Side-chain swaps in a minibinder against AabA

The target was the amino-acid-binding protein AabA from Dichelobacter nodosus.

Target sequence: AADVYRIIRNYPELMPVSYMDEKGSPTGFETELIRKIAEQAQLDLKEEFVANFGDTLTALENGKADLAMATISVTPARQQIFDFTTPYFRVNPFAFITKDDSIKTIQDLANKKVSVWTGSNHEQKIKEIQKEGTGSVIPAKSIFLAVKAVIQGEADVAVGDDAYMLNFADRYKQHNLKAVIDRSTEPESYAIAVRKGDQALKKKIDDALLQLKRDGTIDALTKKWYPNRT

Starting binder sequence: MKKEVIKIDEKENKIVLEKNGYRFVQDLPKDPEKFAKKQEEIFNFFAKVLVEEKLGEDPEEKIKELKKKNKKLFKKLLKKLKKELKKQ

Every structure and effect described here was computed, and none was confirmed by experiment.

Round 1 combined K14R, Y22K and E53V: predicted binding deteriorated sharply versus the reference, meaning the best design so far, here the starting one. Binder K14 had formed a salt bridge with target E48, Y22 had rested against target P26 and F49, and E53 had touched target F144. The variant could not be placed reliably, and no one swap could be blamed.

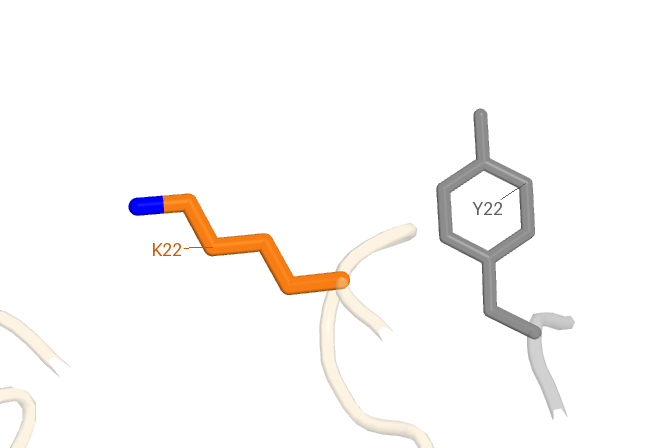
Y22K, with the old binder overlaid on the new pose, the old side chain gray and the new orange; target residues, blue in these close-ups, are too distant to appear. Throughout, dashed lines are the polar contacts of just the one model drawn; the description keeps to bonds found in a majority of the models.

With F45K in round 2, predicted binding stayed about where it was. The phenylalanine, on the binder's first helix, had lain against target Y11, V50 and A51. Lysine kept Y11 and A51, adding a backbone hydrogen bond to Y11 and a salt bridge to target E13. The binder shifted, and its K14 traded target E48 for D55. Gains may have offset losses, and the swap was not kept.

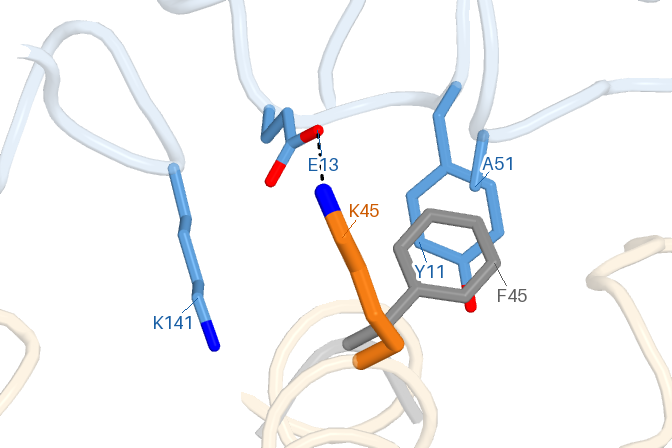
F45K, with the old binder overlaid on the new pose, beside target Y11, E13, A51 and K141.

Round 3 tried V25F, which hurt predicted binding. On the binder's third strand, valine had leaned on target E48 and made a main-chain hydrogen bond with target F49. No dependable pose emerged, but a bulky ring might have crowded this pairing of strands.

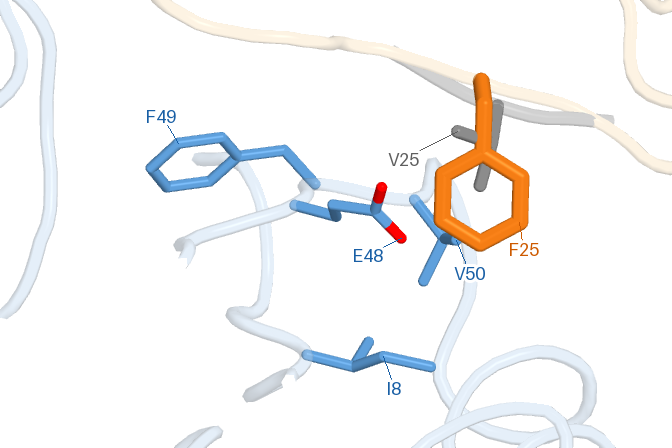
V25F with target I8, E48, F49 and V50.

Round 4 brought N20R, F45R and L55G: modelled binding fell below the reference. Binder N20 had only grazed target G24, whereas F45 had covered the target's Y11 patch and L55 had met target I151. Two hydrophobic side chains went at once, and the uncertain placement left their roles unresolved.

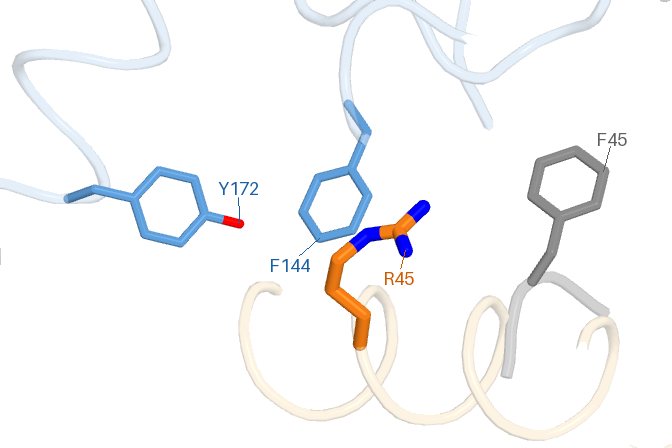
F45R, with the old binder overlaid on the new pose, beside target F144 and Y172.

With L55G alone in round 5, predicted binding went down, and the binder found no convincing position. Glycine removed the side chain that had touched target I151 and may also have made this binder loop too flexible.

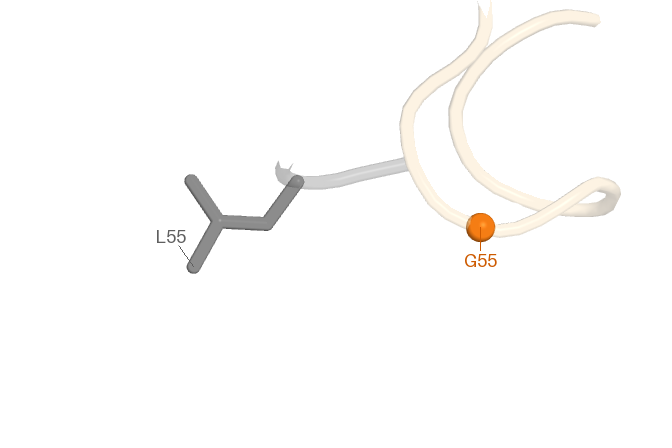
L55G, with the old binder overlaid on the new pose and no target residue near enough to draw.

Round 6 joined Y22E, F45R and K54Y, which together hurt predicted binding badly. The binder lost the rings that had met target P26 and F49 and the Y11 patch, while its loop residue K54 had merely brushed target F144. Lost aromatic packing was a plausible cause, though there was no trustworthy structure to check.

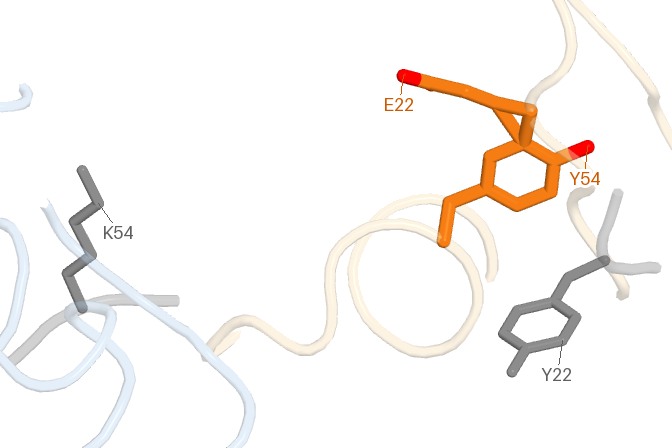
Y22E and K54Y, with the old binder overlaid on the new pose and no target residue within drawing range.

Round 7 was K48N: predicted binding probably deteriorated versus the reference. The lysine, on the binder's first helix, had lain against target Y11, which the shorter asparagine hardly reached. The binder also moved, bringing its D9 near the like-charged target E48 and losing the backbone hydrogen bond from its E12 to target K64.

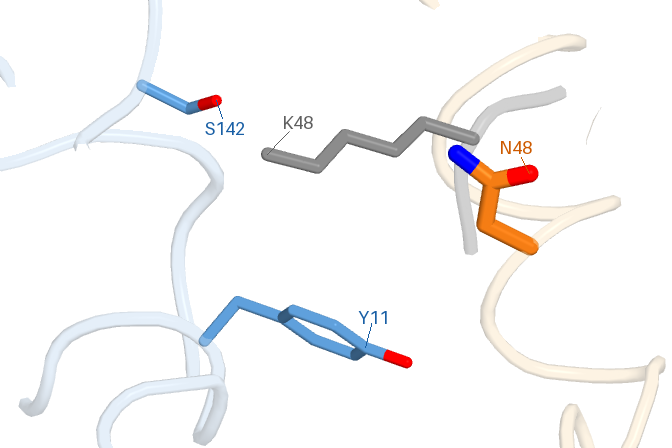
K48N with target Y11 and S142.

With N13Y, Q26Y and V49M in round 8, computed binding probably went down. The binder's strand residues N13 and Q26 had only skimmed target K64 and A51, respectively, while its helical V49 had pressed on target Y11. All three side chains grew, but the pose was too uncertain to explain the result.

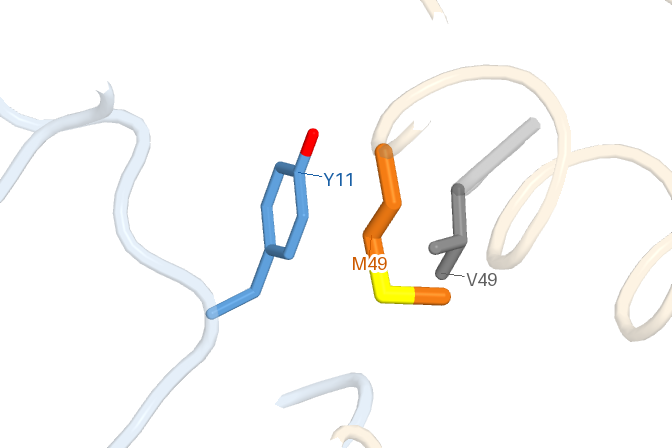
V49M with target Y11.

Round 9 tried L55N, which helped predicted binding. The pose shifted, and this binder loop position left target I151 for M15, making a main-chain hydrogen bond with target M20 and a backbone hydrogen bond to target R171. Since glycine had fared worse, simply removing leucine seemed insufficient; asparagine may have supported a loop shape that offered its backbone to the target. This design became the reference.

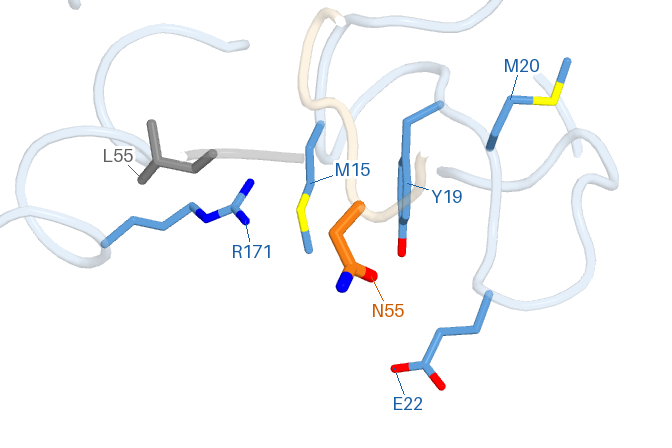
L55N, with the old binder overlaid on the new pose, beside target M15, Y19, M20, E22 and R171.

Round 10 added F45Y, E52G and G56D: predicted binding improved over the reference. Binder Y45 preserved the packing against target Y11, V50 and A51 and gained a hydrogen bond to the backbone of target F49, as its added hydroxyl allowed. In the binder loop, position 52 began to graze target Y11, position 56 lost its faint contacts, and N55 gave up its bond to target M20. The tyrosine offered an appealing explanation but was not tested alone. All three swaps were carried forward.

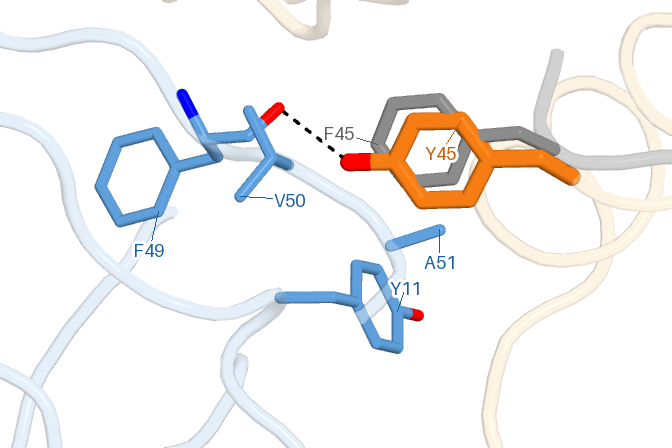
F45Y with target Y11, F49, V50 and A51.

With Y22E in round 11, predicted binding dropped steeply, and no reliable pose remained. This tyrosine on the binder's third strand had nestled against target S25, P26 and F49 and hydrogen-bonded to target R35. Glutamate probably offered too little nonpolar surface, and its charge may have been unwelcome near target E47.

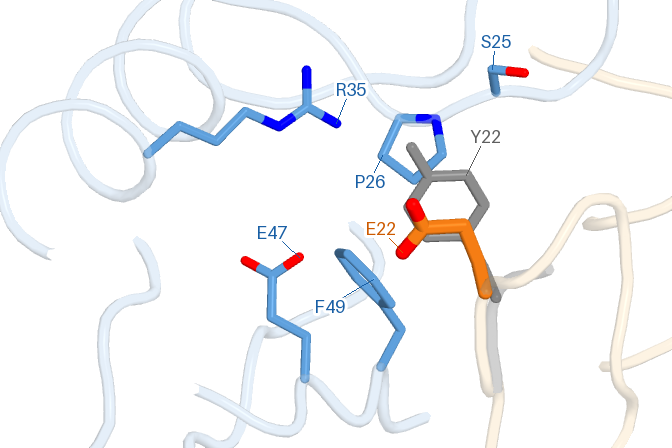
Y22E with target S25, P26, R35, E47 and F49.

Round 12 tried K14R, R23D and E60D, which left predicted binding essentially unchanged. On the binder's second strand, R14 kept the salt bridge to target E48 but approached the positive target R6. Binder R23 had paired with target E48 while sitting near the like-charged K46; aspartate reversed that arrangement and kept the main-chain bond to target F49. Position 60, on the second helix, made no lasting contact either way. The charge effects may have cancelled, and the reference stood.

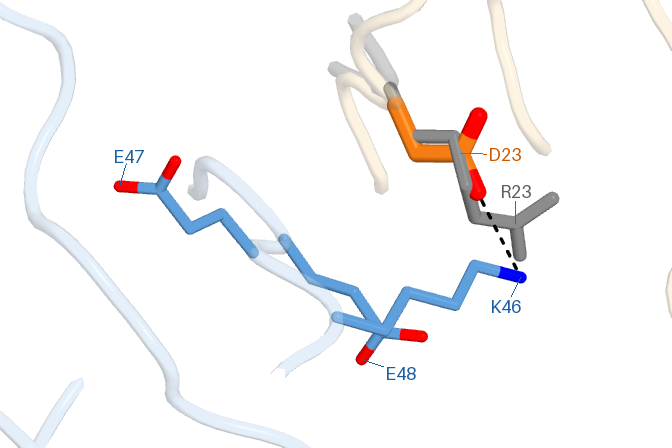
R23D with target K46, E47 and E48.

Round 13 combined Y22N, R23N and F24V: modelled binding fell far below the reference. These swaps removed the binder ring against target P26, the charge paired with target E48, and the ring against target Y11, M20 and F49. The variant could not be positioned with confidence, plausibly because the third strand had lost so much contact surface.

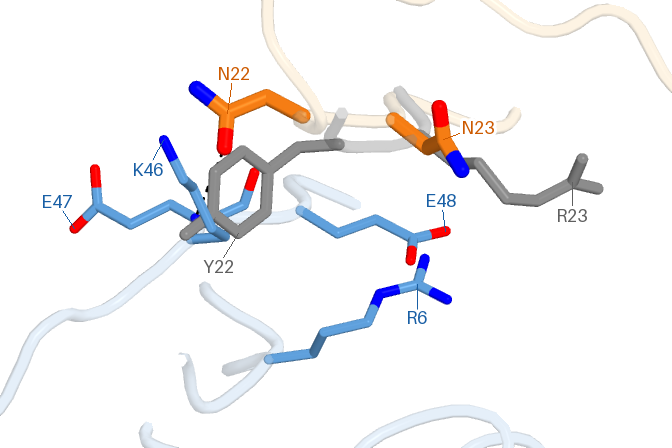
R23N and Y22N, with the old binder overlaid on the new pose, beside target R6, K46, E47 and E48.

With K14R, R23D and F24Y in round 14, predicted binding went up, and all three were kept. Binder R14 held the bridge to target E48 and D23 paired with target K46, without the like-charge contacts they had made in round 12. Binder Y24 met target Y11, M20 and F49, just as phenylalanine had. The comparison with round 12 pointed toward F24Y, although E60D also differed and the ring's unchanged partners did not explain the gain.

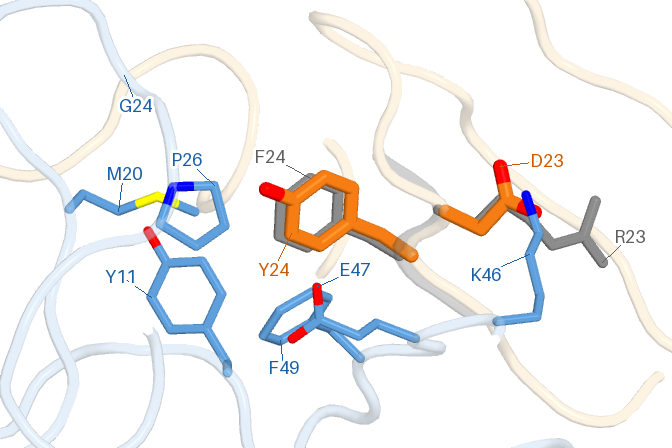
F24Y and R23D with target Y11, M20, G24, P26, K46, E47 and F49.

Round 15 tried Q39M, E53V and K67R, which made little difference to predicted binding. The binder's helical positions 39 and 67 had no persistent target contact before or after. Its E53 had brushed target E13 and R171, whereas valine made a backbone hydrogen bond to target Y11, with no evident net benefit. None was kept.

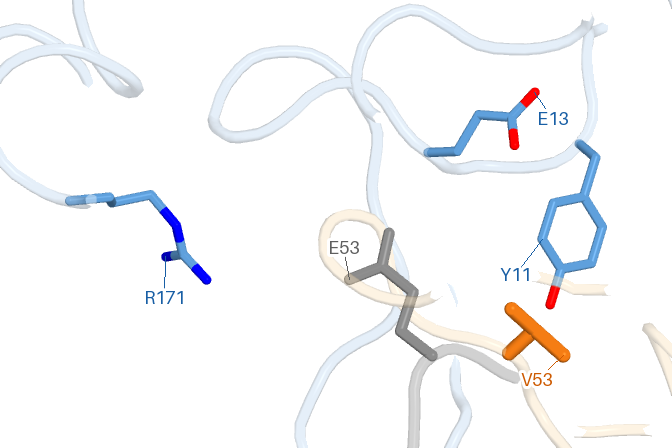
E53V with target Y11, E13 and R171.

Round 16 brought K19Y, Y22K and E53V: predicted binding held steady versus the reference, which stayed in place. Binder position 19 lost a glancing contact with target G24, and V53 only skimmed target Y11. Binder K22 lost the contacts with target R35 but still lay against P26 and F49 and formed a salt bridge with target E47. Lysine's long aliphatic stem and positive tip may thus have stood in for tyrosine. Round 1 had shared two of these swaps, so their effect apparently depended on the surrounding sequence.

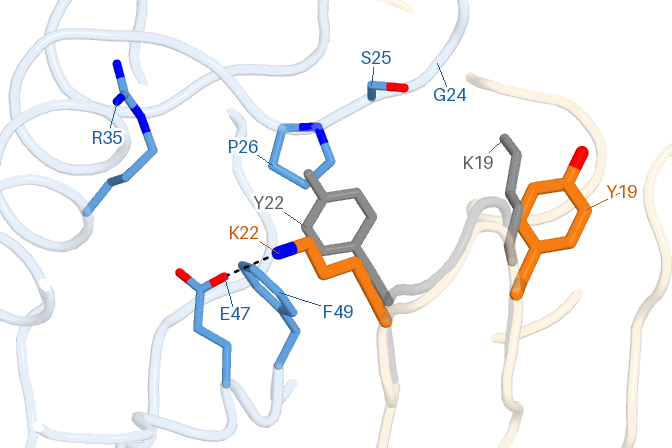
Y22K and K19Y with target G24, S25, P26, R35, E47 and F49.

The best design came from round 14 and carried K14R, R23D, F24Y, F45Y, E52G, L55N and G56D. Its predicted binding was far better than the starting design's, with moderate confidence in the modelled interface.

Final sequence: MKKEVIKIDEKENRIVLEKNGYDYVQDLPKDPEKFAKKQEEIFNYFAKVLVGEKNDEDPEEKIKELKKKNKKLFKKLLKKLKKELKKQ

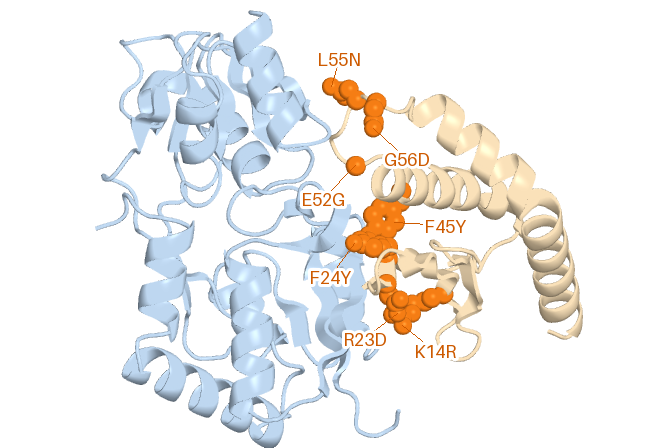
The whole final complex, with the target pale blue, the binder pale orange and the side chains that differ from the start as orange spheres.

Overall, the predictions favored a binder strand paired with target F49 through the backbone of positions 23 and 25, with valine preferred to phenylalanine at 25. They favored tyrosines at binder positions 22, 24 and 45, covering target P26, F49, M20 and Y11, although lysine was tolerated at 22 in one setting and at 45 in the starting design. Binder K48 and V49 completed the packing around target Y11, and shortening K48 was probably harmful.

The favored design also placed a positive side chain at binder 14 against target E48 and a negative one at 23 against target K46. Asparagine was preferred at binder 55, though its early contacts did not persist. The things to avoid, as modelled, were glutamate at 22, a bulky ring at 25, glycine at 55, and removing several of the interface's large side chains at once.